# Nanobody variants against a bS18 acetyltransferase

The target is [ribosomal protein bS18]-alanine N-acetyltransferase from Rhodobacterales.

Target sequence: MTPAALAALHTLCFKTPRPWSEEEFAAFQQSAGVFLCARDAGFALGRIMLDEAELLTIAVDPDRQRAGHGRQLMHAYEAEARIRGATTSFLEVSAENDAARALYESCGYAQVGRRRGYYRSPDGKRIDALVFSRRLDTSSPRDGVASAAS

Starting nanobody, numbered sequentially along the chain: QVQLVESGGGLVQPGGSLRLSCVASGFTFPPDTFWRMGWFRQAPGKEREGLSLISLDDDGRTSYSDSVKGRFTISRDNAKNTVYLQMNSLKPEDTAVYYCVAERQNPMSLKRYWGQGTQVTVSS

Co-folded model of the target and the binder:
């Protein structure tokens, strides 16, 4: 996917935090350790630094949500992060994004922190980010049910 | 303005230990969550390589490169605005200039700040 295509999909998915521009996606993709996992319904953008991976953003086509695509993208991101030597994955998510929080919890992530006022909504309201983390040097994120369905 | 000052470098025998310190100013410990600090090194004629990072939030998450994992330990002391690198089982390959780094991450960019560096020499 091109930076323009990433930005277009990200705009459909995000209001707070604000969607990233084409130029921002281009800059991130040129950054050391950044990798893209793209599928038909969306993408995940990750970054590896030392033995830690960060999920920078994930976007699923709004018309194709709730069909397991978010989990599929998380799986792809985590698999690539493991190949690159990560033993831990972390991410920040808006405290108000219940759907993304539910996705991350279903993938075995737990809240480990909070960043007060990290995001700004379009109307200027400050919104906390929650920090979620998961160990990648363990077995499946689905408590042993990953082989059954997704 | 963010400033980072390293100390603790020097000459040490193989198998020895050193503890590097990096005193930070220009932001408070713990800061408003977006900061990581850590250590990079650069040997003559080689690329600068990352060694270890610690997050400055309450969780204090740490990360290590494979080349130092198990030998080096990063830690922090919020009361002193200081991050440490304990280096054990030192090898001649660890000879380099060691740089403190502070990294502020936001959705727009990754901003990094560097110290002046401190020389570590591992030799008989």

Nothing here rests on measurement; every structure and every effect on binding is predicted.

## CDR1 and CDR2 around target Arg115

Round 1 tests Asp59Gly + Thr62Leu in CDR2, and the prediction classes it as affinity-neutral. Glycine gives up most of the packing against target Val112, while position 62 only grazes the target with either side chain. The starting design remains the current lead.

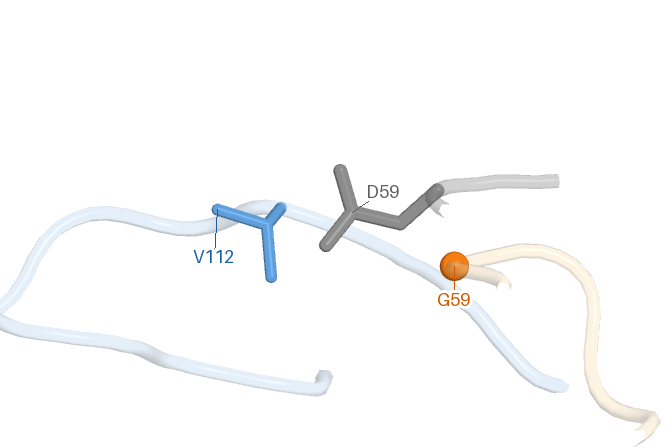
Asp59Gly beside target Val112, with the old side chain in gray, the new in orange and the target in blue. Each close-up shows one of several predicted models, with close polar atoms joined by dashes; some don't hold up in repeat predictions, and the text doesn't count them.

In round 2, there is reason to expect that Phe34Tyr in CDR1 strengthens binding. The ring still rests on target Arg115 and Tyr118, and now also hydrogen-bonds to Arg115. That bond may outweigh the loss of salt bridges from binder Arg36 and Glu103 to target Glu54 and Arg47, respectively. Tyr34 is carried forward.

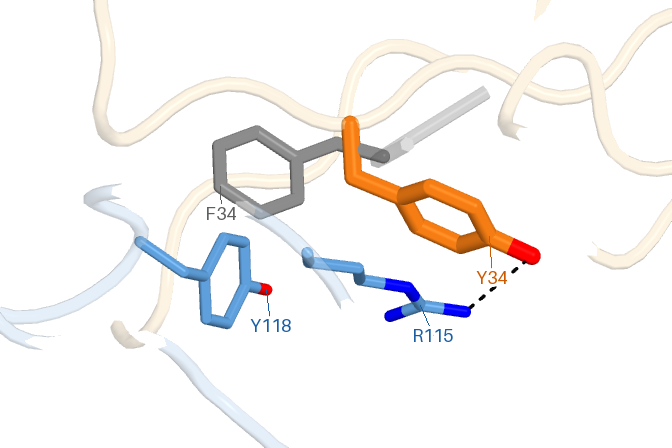
Phe34Tyr with target Arg115 and Tyr118.

Round 3 makes Asp57Gln in CDR2, and in silico affinity falls below that of the current lead. Glutamine still lies against target Arg115 but cannot replace aspartate's salt bridge, and binder Tyr34 loses its hydrogen bond to the same arginine.

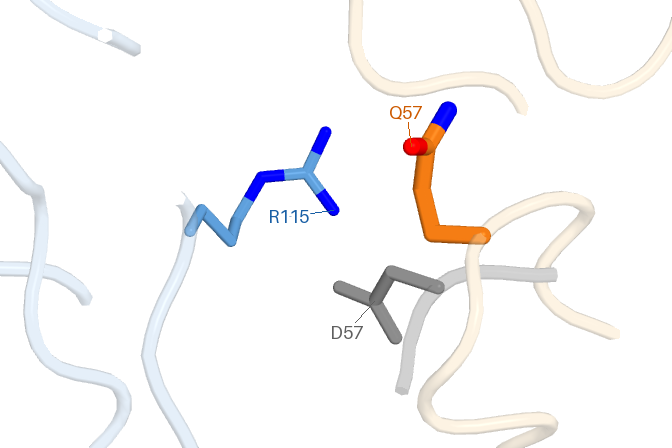
Asp57Gln with target Arg115.

The Asp57Thr variant of round 4 is predicted to lose a great deal of affinity. Again the salt bridge to target Arg115 becomes simple packing, and binder Tyr34 loses its hydrogen bond. Both neutral replacements suggest that the charge matters, so Asp57 stays.

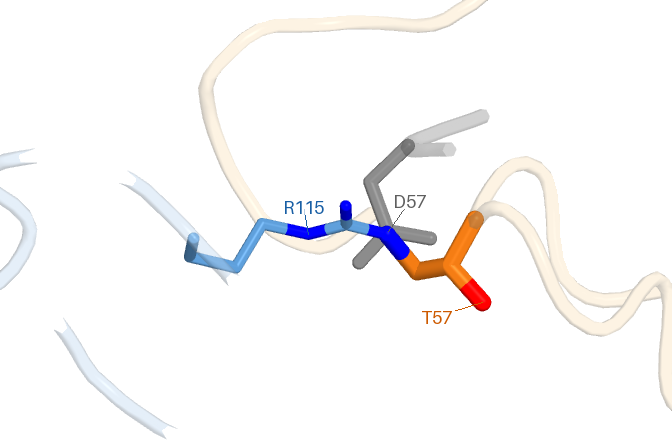
Asp57Thr with target Arg115.

## CDR1 and the target's charged strands

Round 5's mutant is Tyr34Arg, and its predicted classification is affinity-neutral. Arginine trades the hydrogen bond to target Arg115 and packing on Tyr118 for salt bridges with target Glu54 and Glu92. It also approaches target Arg47, where repulsion may cancel the gain. The current lead keeps Tyr34.

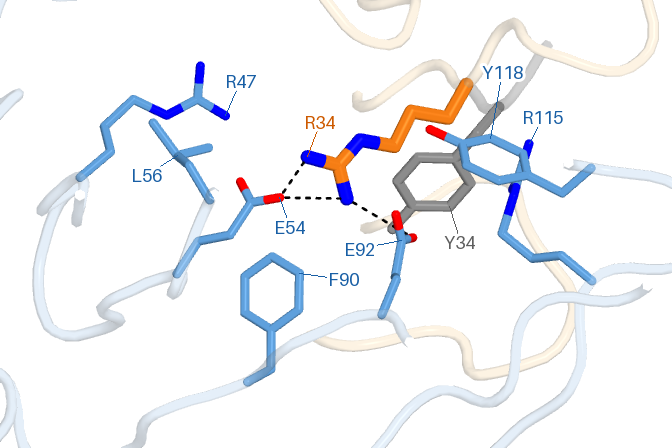
Tyr34Arg among target Arg47, Glu54, Glu92, Arg115 and Tyr118.

In round 6, we can expect Arg36Gly + Asp59Asn to weaken binding greatly. Binder Arg36 in CDR1 pairs with target Glu52 in the current lead, while Asp59 only skims the surface. The variant cannot be placed reliably on the target, and neither mutation can be blamed alone.

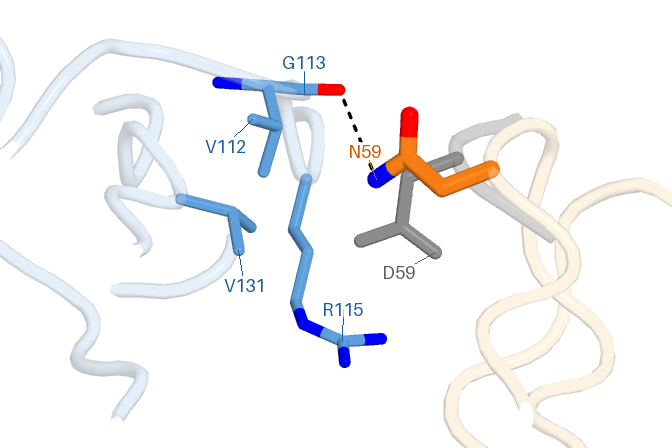
Asp59Asn with target Val112, Gly113, Arg115 and Val131.

Round 7 tries Arg36Asn, and computed affinity declines. The shorter, neutral side chain escapes the like charge of target Arg47, but loses the salt bridge to target Glu52 and only brushes Met49. Binder Tyr34 and Gln105 also lose hydrogen bonds to the target.

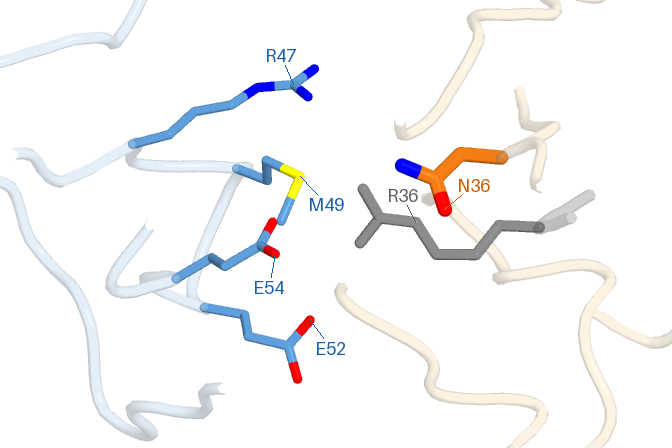
Arg36Asn with target Arg47, Met49, Glu52 and Glu54.

Round 8's Asp32Tyr + Glu103Asp variant, altered in CDR1 and CDR3, is predicted to lose affinity heavily. In the current lead both residues make only glancing contact, Asp32 near target Tyr118 and Glu103 near target Met49. No dependable complex emerges for the variant, and those light contacts do not explain why.

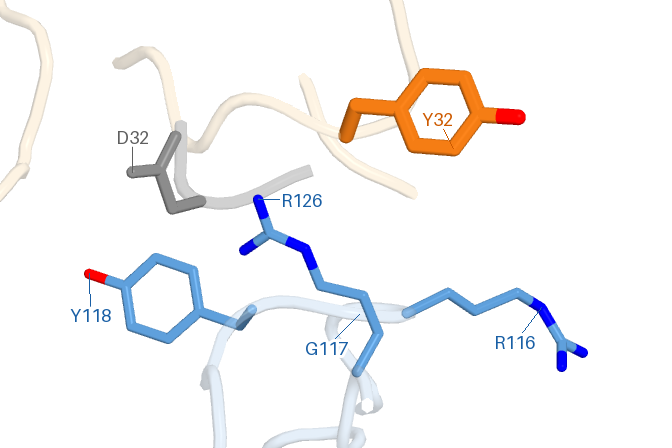
Asp32Tyr, laid onto the earlier design's pose, with target Arg116, Gly117, Tyr118 and Arg126.

Round 9's mutant, Arg36Lys, is classed by prediction as strongly affinity-reducing. Lysine keeps the salt bridge to target Glu52, yet binder Gln105 loses its hydrogen bond to target Glu54, and binder Pro107 leaves target Tyr118 and Tyr119. Charge alone seems insufficient; arginine's reach and shape may help seat CDR3. Arg36 stays.

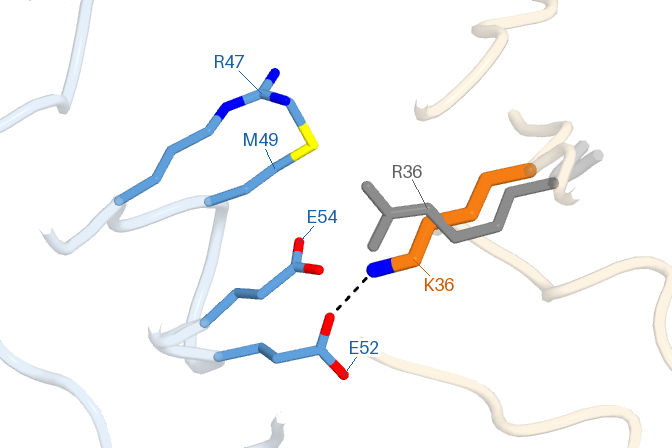
Arg36Lys with target Arg47, Met49, Glu52 and Glu54.

## The target's surface from Val112 to Arg126

In round 10, there is reason to expect that Pro31Leu in CDR1 makes binding much stronger. Proline sits against target Gly117, whereas leucine reaches target Arg126. Binder Tyr34 switches its hydrogen bond from target Arg115 to Glu54, which loses its bond to binder Gln105, and binder Arg36 clears target Arg47. The gain may come from this wider resettling. Leu31 joins Tyr34 in the current lead.

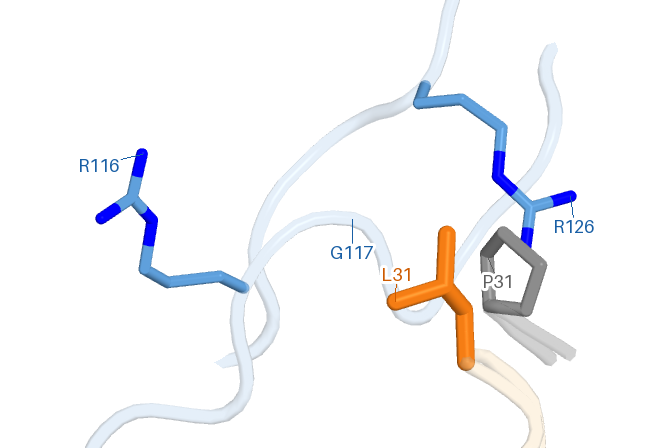
Pro31Leu with target Arg116, Gly117 and Arg126.

Round 11 makes Asp59Glu, and in silico affinity drops sharply. Binder Asp59 now rests against target Val112, where a longer side chain may not fit. With no trustworthy placement of the variant, that remains a guess.

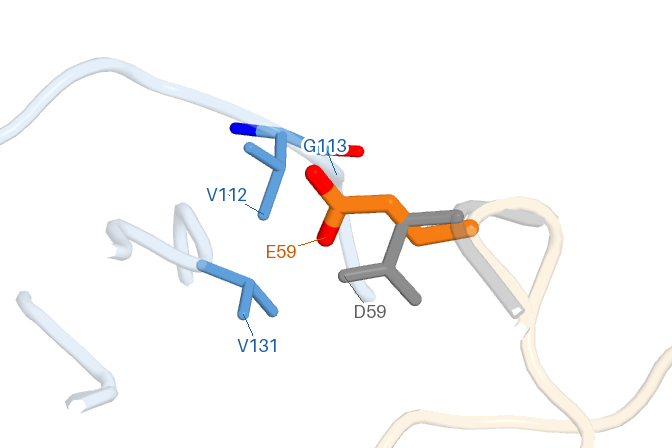
Asp59Glu, laid onto the earlier design's pose, with target Val112, Gly113 and Val131.

Round 12 repeats Tyr34Arg, now alongside Leu31, and the variant is predicted to lose much of its affinity. Arginine again bridges to target Glu54 and Glu92 near Arg47, but gives up packing on target Arg115, while binder Met108 leaves target Trp20. The same mutation is neutral in round 5, so tyrosine may be worth more in this setting.

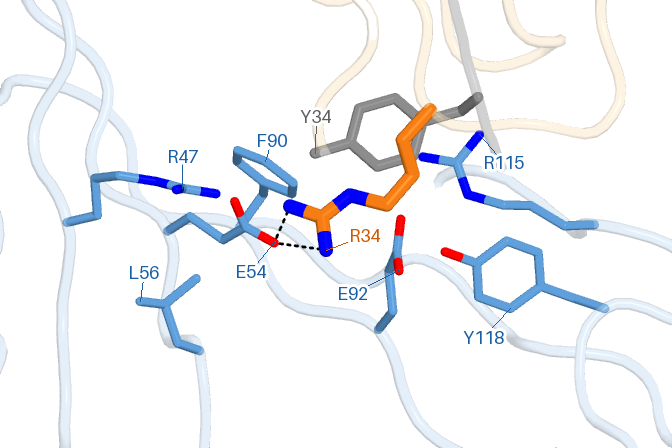
Tyr34Arg with target Arg47, Glu54, Glu92, Arg115 and Tyr118.

Round 13's mutant is Tyr34Phe, and its computed classification is strongly affinity-reducing. Without the hydroxyl, the hydrogen bond to target Glu54 disappears, and the ring leaves target Arg115 and hardly reaches Tyr118. As in round 2, a polar tip appears to help here. The current lead is unchanged.

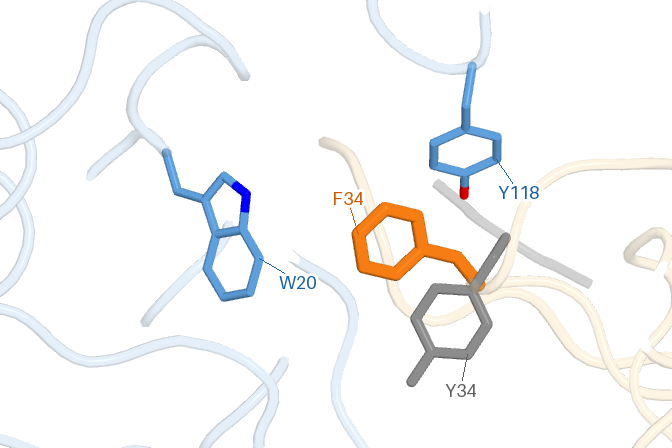
Tyr34Phe with target Trp20 and Tyr118, the old binder laid onto the new pose.

## CDR1 and CDR3 across the site

In round 14, we can expect Tyr34Gln + Met108Tyr to strengthen binding. Gln34 replaces ring packing and the bond to target Glu54 with hydrogen bonds to target Glu92, Arg115 and Tyr118. An amide both donates and accepts, which suits this patch of mixed charge.

In CDR3, Tyr108 keeps methionine's contacts with target Trp20 and Glu24 and gives up Phe28. It also lies against target Arg18 and hydrogen-bonds to its backbone. Binder Arg36 meanwhile exchanges its salt bridge with target Glu52 for packing on Met49. Neither mutation is tested alone, so the credit belongs to the pair, and both are carried forward.

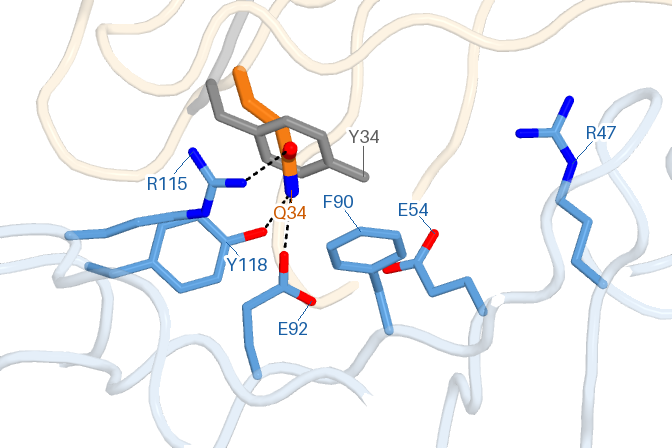
Tyr34Gln among target Glu54, Glu92, Arg115 and Tyr118.

The Leu31Pro variant of round 15 is predicted to match the current lead's affinity. Proline now contacts target Arg126 as leucine does, which suggests that leucine's earlier advantage depends on the surrounding residues. Leu31 is retained.

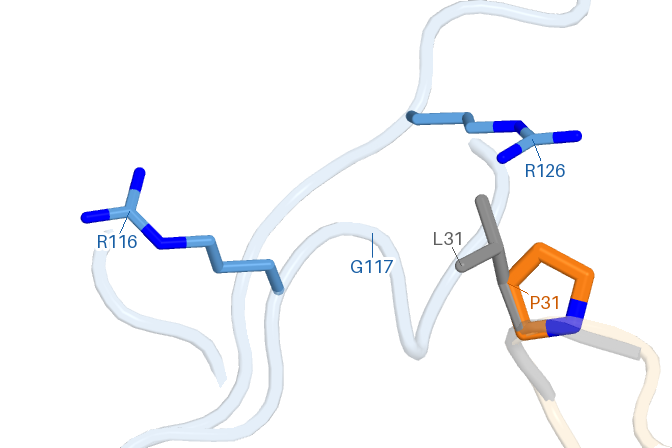
Leu31Pro with target Arg116, Gly117 and Arg126.

Round 16 tries Asp32Pro, and modelled affinity falls far below the current lead's. Aspartate only grazes target Tyr118 and Arg126, and the variant finds no convincing binding position. Contacts offer no explanation, though proline may distort the CDR1 backbone.

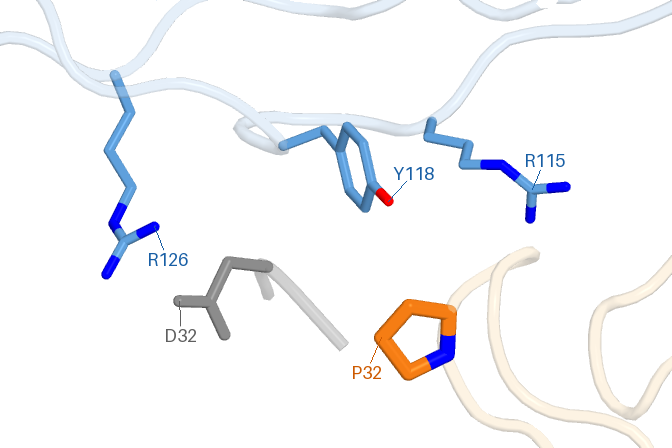
Asp32Pro, laid onto the earlier design's pose, with target Arg115, Tyr118 and Arg126.

Round 17 tests Leu110Lys + Arg112His in CDR3, and the prediction classes it as affinity-reducing. Lysine gains a salt bridge to target Glu54, but sacrifices leucine's packing on target Phe28 and Arg47 and brings positive charge near that arginine. Histidine removes a similar like-charge approach, while binder Gln34 loses its bond to target Glu92. The two mutations cannot be judged separately, and neither is kept.

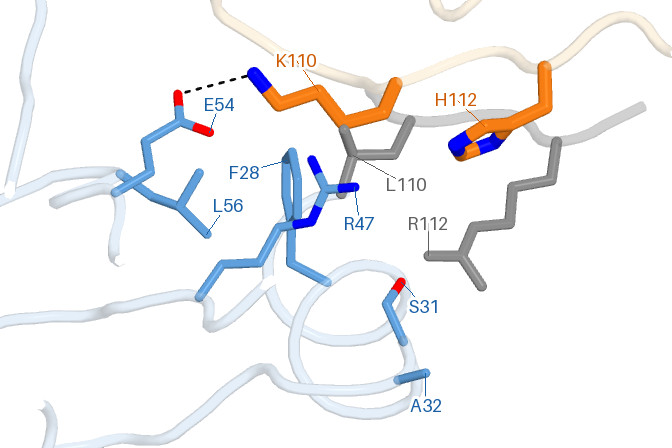
Leu110Lys + Arg112His with target Phe28, Arg47, Glu54 and Leu56.

## What the target favors

The best design is that of round 14. It differs from the start by Pro31Leu + Phe34Gln + Met108Tyr and is predicted to bind far better, with a confidently modelled interface.

Its sequence: QVQLVESGGGLVQPGGSLRLSCVASGFTFPLDTQWRMGWFRQAPGKEREGLSLISLDDDGRTSYSDSVKGRFTISRDNAKNTVYLQMNSLKPEDTAVYYCVAERQNPYSLKRYWGQGTQVTVSS

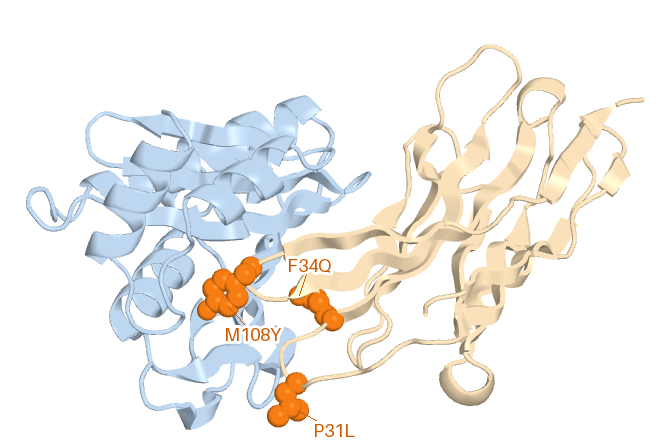
The whole final complex, with the target pale blue, the binder pale orange and side chains that differ from the start as orange spheres.

The predictions favor aspartate at binder position 57, facing target Arg115, and arginine at 36, where even lysine is no substitute. Position 34 does best with a neutral side chain that can hydrogen-bond: tyrosine, or glutamine when paired with Tyr108 against target Arg18 and Trp20. Leucine at 31 helps greatly alongside Tyr34, but proline serves as well once Gln34 and Tyr108 are present.

The modelled interface also uses binder Tyr64 and Lys69 at target Asp51, binder Arg61 at target Glu52, and binder Pro107 on target Tyr118 and Tyr119, although no round varies them. Hydrophobic packing from binder position 110 looks worth keeping, on the evidence of a double mutation only.

In the binder, the predictions argue against neutralizing 57, phenylalanine at 34, glutamate at 59 and proline at 32. They also give little reason to add positive charge near target Arg47: variants that do so at 34 or 110 gain salt bridges, yet none gains predicted affinity.